The target is an acyl carrier protein from Micromonosporaceae, a member of a family of small proteins that hold growing acyl chains during biosynthesis.

Target sequence: MSTDLQTMVRDRIAQVLTDVTPAELDMSADLADQYGLTSLNKVLLVMSVCDESGVDVAHFTEQDVAAVRSGDDLVTALTAHQGAVA

The starting design is a 92-residue minibinder with this sequence: NLNLVLTKKERKVLEEIIEVIIEEFGDELDPEELPEIIAFAQKAFIFLKARANGGEEEEEEDEEEEEEELEEMKEKVIRLARIAVRLLKASN

Predicted complex (target, then binder):
């Protein structure tokens, strides 16, 4: 579950950024600072990872989305909103 | 270009989404910001459509079932647009 989630998030971030591969992506880097992620593209990213992970995007507030700065932050946010899956 | 990607029903739903965005956010967005939010909503809708169809288009037997899926997509896009507006205004 966590391996799938982290891998999925990495893939979706690389897809949104277009100029970095999943393998090259630094999950700890600030996405706006290092990769130029715009605010609007961040919301698209959150939507896509919620859709793929089964998290209801309704659980994310503006503050929750604003707090996501890195790929690791996004994984943490999804885990916090996702029920445990065995 | 959207006519080549979307069915008539999907275009109608997208037009409804844009109308809601203009009604709900038009007064609080600057003239340069509103087109950005509309473009965002179009991208979000197309993304959700592509995932719902799995990239293959096959006619559903039930028009009612299709309308329920489209209504869910509409609600998601509008909610995401609201978050996007708040983030855009916060960064300004």
């Amino acid at each position: 579950m966590s391996t799938d989630l982290q891998t999925m998030v990495r893939d979706r971030i690389a897809q949104v950024l277009t100029d970095v591969t999943p393998a090259e992506l630094d999950m700890s880097a600030d996405l706006a600072d290092q990769y130029g992620l715009t605010s609007l593209n961040k919301v698209l990213l959150v939507m896509s990872v919620c859709d793929e992970s089964g998290v209801d995007v309704a659980h994310f507030t503006e503050q929750d989305v604003a707090a996501v700065r890195s790929g690791d932050d996004l994984v943490t946010a999804l885990t916090a909103h996702q029920g445990a899956v065995a | 270009n959207l006519n080549l990607v979307l069915t008539k029903k999907e275009r109608k739903v997208l037009e409804e989404i844009i109308e809601v965005i203009i009604e709900e956010f038009g007064d609080e967005l600057d003239p340069e910001e509103l087109p950005e939010i509309i473009a965002f909503a179009q991208k979000a809708f197309i993304f959700l459509k592509a995932r719902a169809n799995g990239g293959e288009e096959e006619e559903e037997e039930d028009e009612e079932e299709e309308e329920e899926e489209l209504e869910e997509m509409k609600e998601k896009v509008i909610r995401l647009a609201r978050i996007a507006v708040r983030l855009l205004k916060a960064s300004n």

The site on the target is mostly helical. It combines the hydrophobic side chains of L40, V43, L44, M47, V57 and V65 with polar S39 and S48, acidic D51, E52 and E62, and loop residues D56, F60 and T61. All structures and effects described here come from computation, not from experiment.

The binder approaches with its second and third helices. From helix 2, F40 rests on target L40, V43 and L44, while R51 forms salt bridges with target D51 and E52. From helix 3, L80, I83 and L87 cover further hydrophobic surface. Each trial mutates the current lead, initially the starting design, and is compared with it.

Trial 1 changes E to Q at position 36 and S to L at position 91, and the binder is expected to bind less tightly. Originally, binder E36 in helix 2 grazes target L40, and S91 at the end of helix 3 grazes target S39. The variant cannot be placed reliably on the target, so we have no new contacts to interpret. Neither mutation is kept.

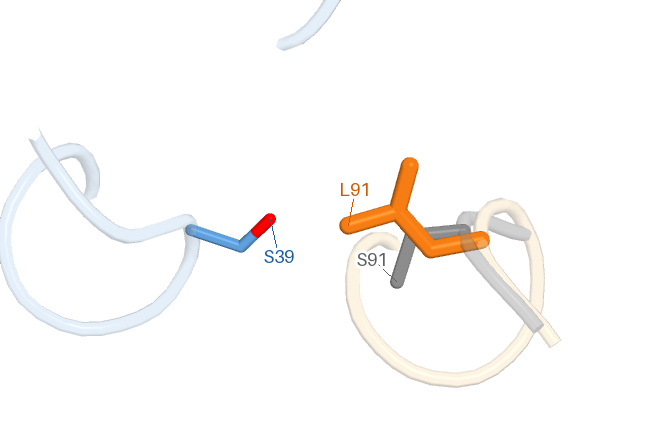
S to L at position 91 near target S39, overlaid on the earlier pose, with the old side chain gray, the new one orange and the target blue. Each close-up shows one of several predicted models, with close polar atoms joined by dashes; some don't hold up in repeat predictions, and the text doesn't count them.

Trial 2 models R to G at position 86 with S to E at position 91, which appears to enhance binding. Glycine gives up most of the arginine's contact with target E62, while the longer glutamate reaches target S39 and hydrogen bonds to it. A carboxylate is a good acceptor for a serine hydroxyl, which may explain the gain, although the mutations are not tested separately. Both enter the current lead.

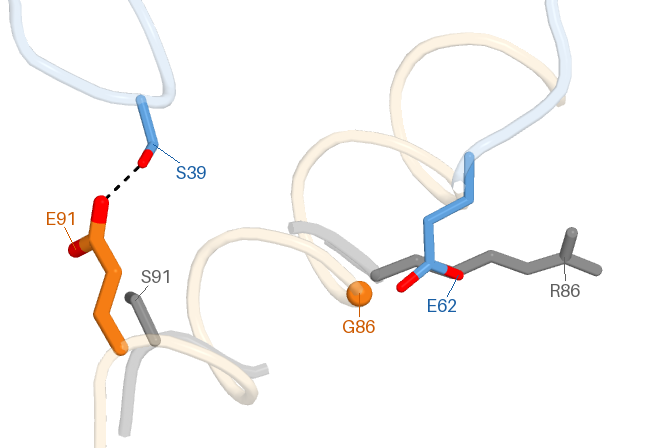
R to G at position 86 and S to E at position 91, with target S39 and E62.

In trial 3, given R to H at position 79, the model expects improved binding. The arginine, in helix 3, lies against target A58 and hydrogen bonds to its backbone. Histidine still lies against A58, but bonds to the backbone of target V57 and F60. Its compact, less flexible side chain probably fits this stretch of backbone better. H79 is carried forward.

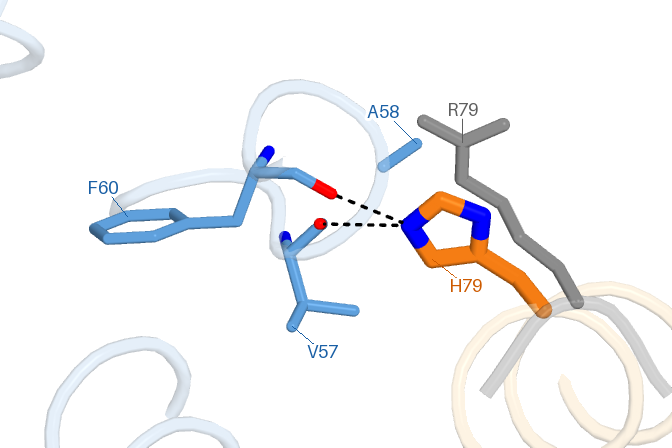
R to H at position 79, with target V57, A58 and F60.

The variant in trial 4, L to V at position 80, shows essentially unchanged predicted binding. Both side chains nestle against target V43, M47 and V57, so the smaller one seems sufficient for this hydrophobic patch. The current lead keeps leucine.

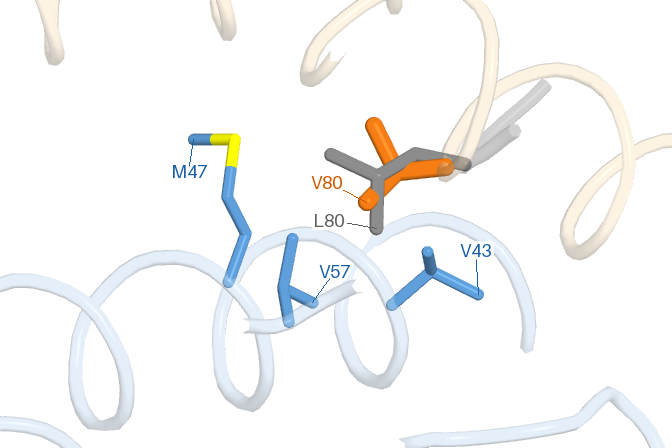
L to V at position 80, with target V43, M47 and V57.

With F to I at position 47 and L to V at position 80, the binder in trial 5 is expected to bind more tightly. Valine again keeps the leucine's partners. In helix 2, the phenylalanine spans target M47, S48 and D51, whereas isoleucine touches only M47. Since valine alone made little difference, the gain points to isoleucine, by itself or in concert with valine. Perhaps it preserves the hydrophobic contact without pressing a bulky ring against polar neighbors. Both mutations are kept.

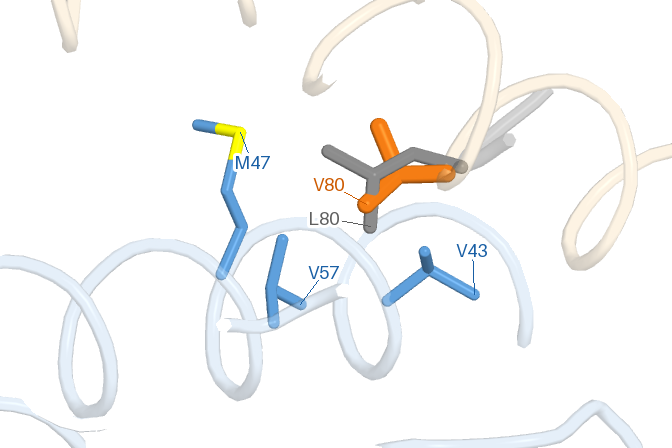
L to V at position 80, shown against target V43, M47 and V57.

Trial 6 models K to A at position 49 and E to R at position 75, and the pair appears to strengthen binding. Binder position 49 has no lasting contact with the target in either form. E75 has none either, but arginine there forms a salt bridge with target D56. Placing a positive charge by this acidic loop residue is the likelier cause, though a contribution from alanine cannot be excluded. Both join the current lead.

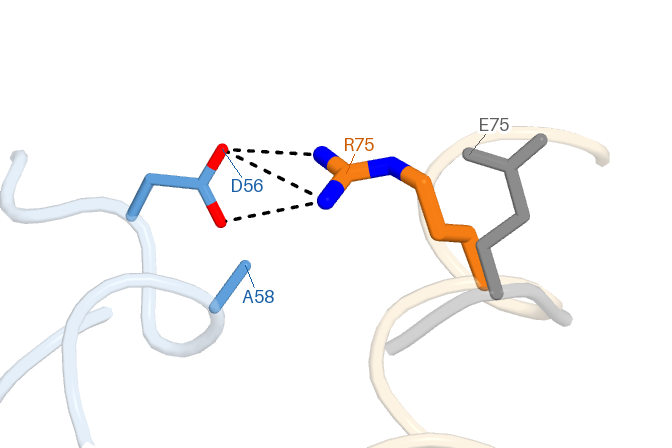
E to R at position 75, with target D56 and A58.

In trial 7, given E to A at position 19 and E to R at position 68, the model expects unaltered binding. These binder positions, in helices 1 and 3, engage no target residue before or after. Making the binder more positive seems to achieve little without a partner in reach, and the current lead stands.

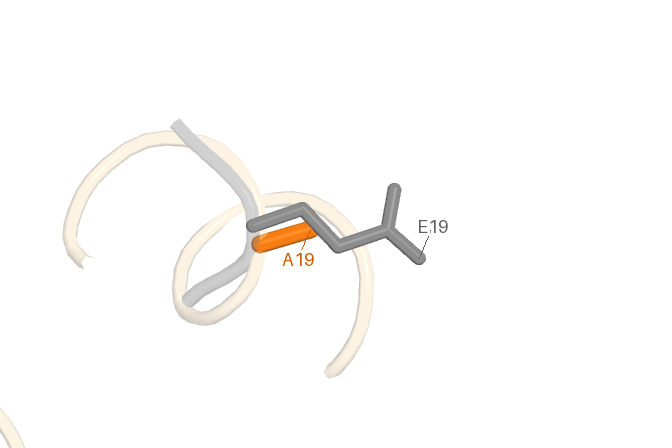
E to A at position 19, with no target residue close enough to draw.

The variant in trial 8, E to K at position 36 with E to F at position 91, shows reduced predicted binding. Lysine only brushes target L40, as the glutamate did. Phenylalanine cannot maintain the hydrogen bond to target S39 and merely skims that residue, a plausible source of the loss. Both mutations are dropped.

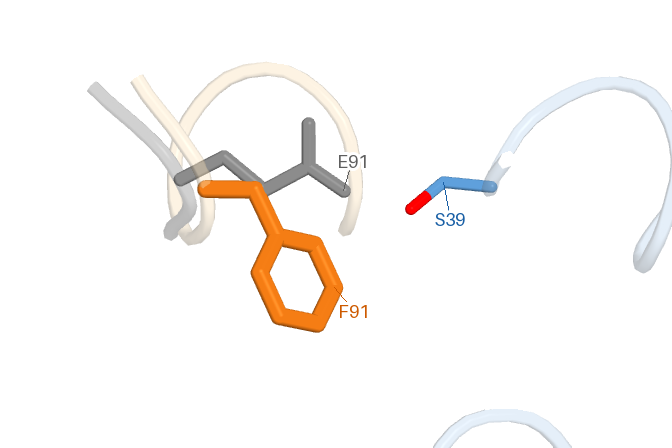
E to F at position 91, with target S39.

With E to A at position 15, the binder in trial 9 is expected to bind about as tightly. Neither side chain at this helix 1 position makes sustained contact with the target, so the glutamate is left in place.

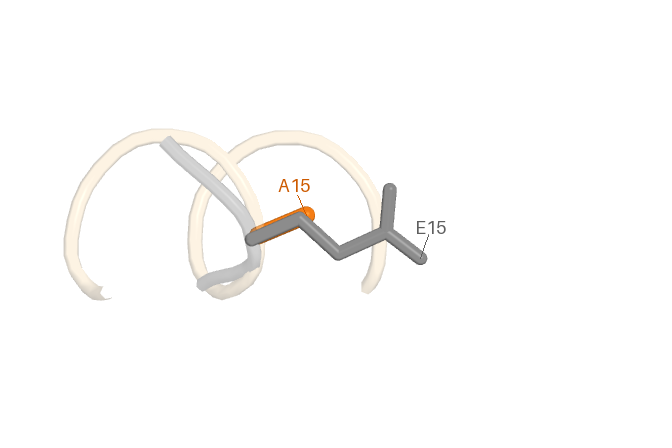
E to A at position 15, with no target residue nearby.

Trial 10 models I to V at position 83 and E to I at position 91, which appears to impair binding. Binder I83 sits among target V43, T61, E62 and V65, and the shorter valine no longer reaches T61. Isoleucine at position 91 trades the hydrogen bond to target S39 for a glancing contact. Either loss could matter, and neither mutation is retained.

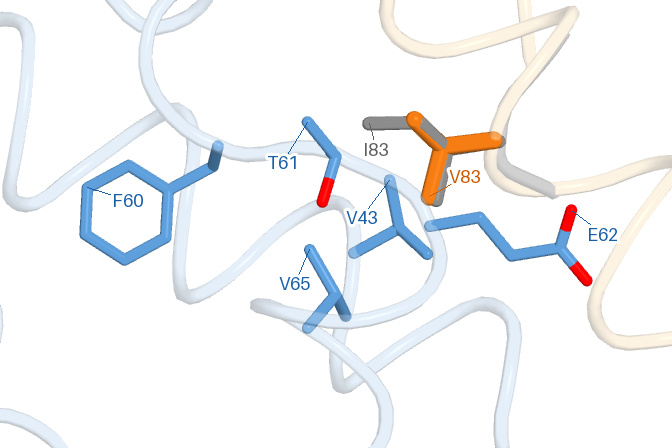
I to V at position 83, with target V43, F60, T61, E62 and V65.

In trial 11, given E to A at position 15 and E to R at position 68, the model expects much the same binding. As in their earlier appearances, neither mutation creates a contact with the target. The current lead is unchanged.

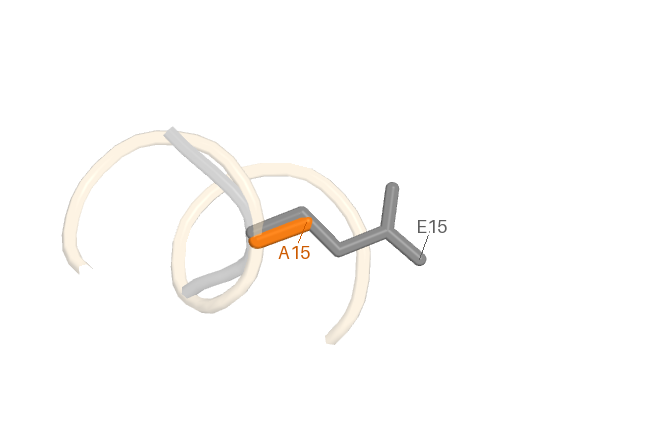
E to A at position 15, with no target residue within drawing range.

The variant in trial 12, E to L at position 66 with V to A at position 85, shows similar predicted binding. Both positions belong to binder helix 3, yet neither holds a contact before or after. Lying on a helix that meets the target does not put a residue in the interface. Neither mutation is adopted.

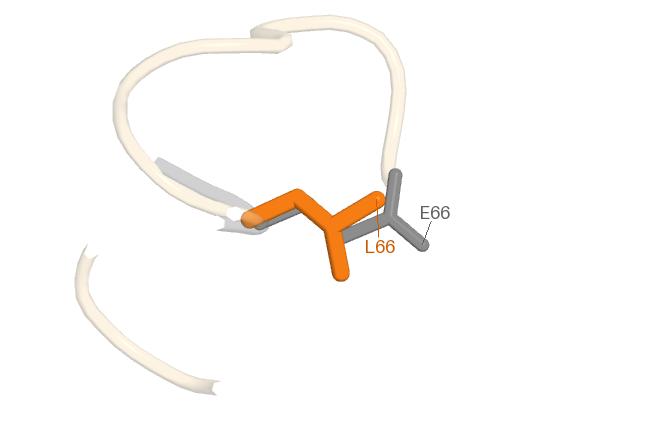
E to L at position 66, with no target residue close enough to show.

With E to A at position 15 and V to R at position 20, the binder in trial 13 is expected to bind roughly as tightly. These helix 1 positions find no stable partner on the target with either old or new side chains, and the current lead stays.

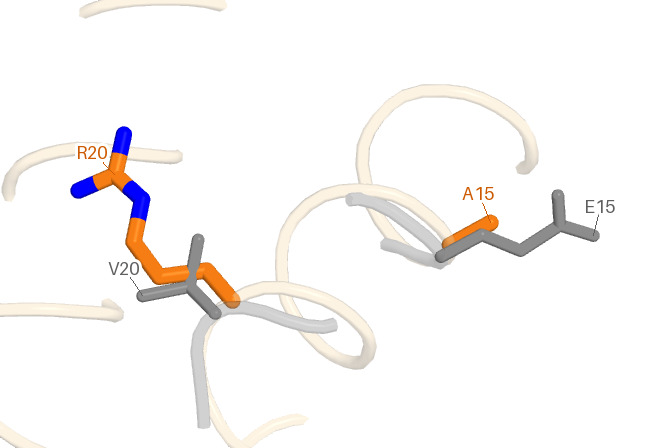
E to A at position 15 and V to R at position 20, with no target residue nearby.

Trial 14 models R to K at position 51 and E to S at position 91, and binding appears to weaken. Binder R51 lies along target D51 and E52, with a salt bridge to D51. Lysine pairs with E52 instead and hydrogen bonds to target S48, including its backbone. Meanwhile, serine at position 91 loses hold of target S39, as does binder L87. Lysine finds replacement partners and serine does not, which casts suspicion on position 91 without isolating it. Both mutations are discarded.

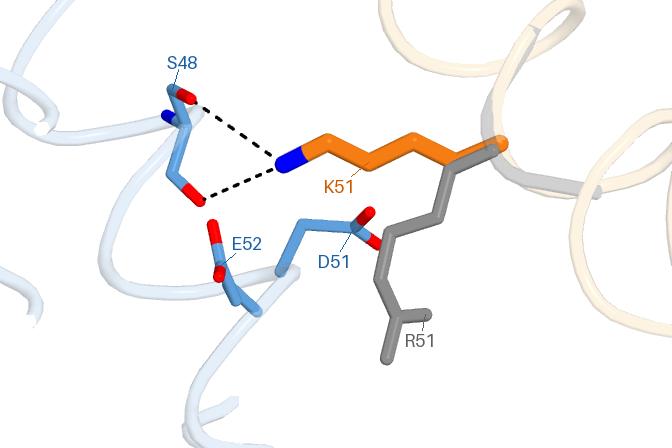
R to K at position 51, with target S48, D51 and E52.

In trial 15, given V to L at position 80, the model expects diminished binding. Leucine touches the same target V43, M47 and V57, but binder I83 loses target V43 and binder L87 loses target E62. The larger side chain may nudge helix 3 out of position. This exchange was neutral in trial 4, so its effect seems to depend on the mutations acquired since, possibly I47, which also touches target M47. Valine stays.

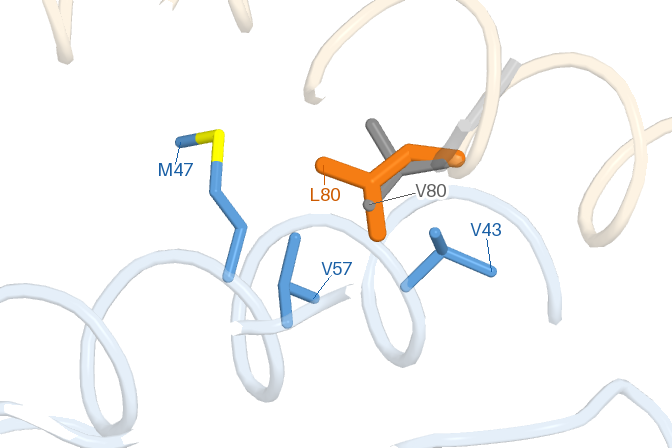
V to L at position 80, with target V43, M47 and V57.

The variant in trial 16, I to T at position 37 with L to M at position 48, shows reduced predicted binding. Threonine gives up the isoleucine's light touch on target L40, and methionine keeps the leucine's contact with target M47 but not with D51. Binder E36 now settles against target L40, apparently without making up for these losses. Neither mutation is kept.

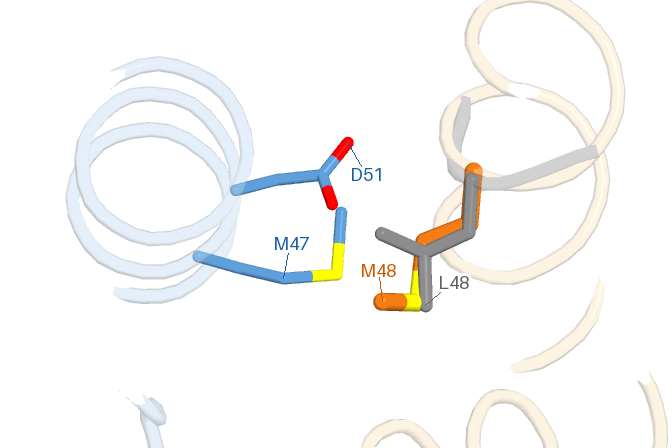
L to M at position 48, with target M47 and D51.

The best design overall is therefore the one from trial 6, carrying I47, A49, R75, H79, V80, G86 and E91. It is predicted to bind far better than the starting design, and its interface is modeled with confidence.

Final sequence: NLNLVLTKKERKVLEEIIEVIIEEFGDELDPEELPEIIAFAQKAFIILAARANGGEEEEEEDEEEEEEELEEMKRKVIHVARIAVGLLKAEN

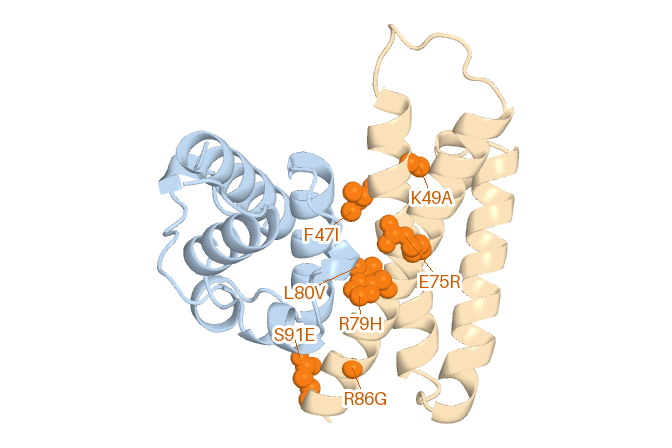
The final complex, with the target pale blue, the binder pale orange and the side chains that differ from the start as orange spheres.

For this target, the predictions favor a closely fitted hydrophobic center. Binder F40, never varied here, covers target L40, V43 and L44, while I47, L48 and V80 gather around target M47, and I83 and L87 extend the contact along helix 3. Moderate size suits positions 47 and 80, where isoleucine and valine together are preferred over phenylalanine and leucine.

Around that center, the predictions favor polar side chains with specific partners: arginine at binder position 75 for target D56, arginine at 51 for target D51, histidine at 79 for the backbone of target V57 and F60, and glutamate at 91 for target S39. They argue against hydrophobic residues or serine at position 91, and against shortening I83 or replacing I37 and L48, although each of those changes was tested alongside another. The mutations tried away from the interface, including those that add positive charge, offer no clear predicted benefit of their own.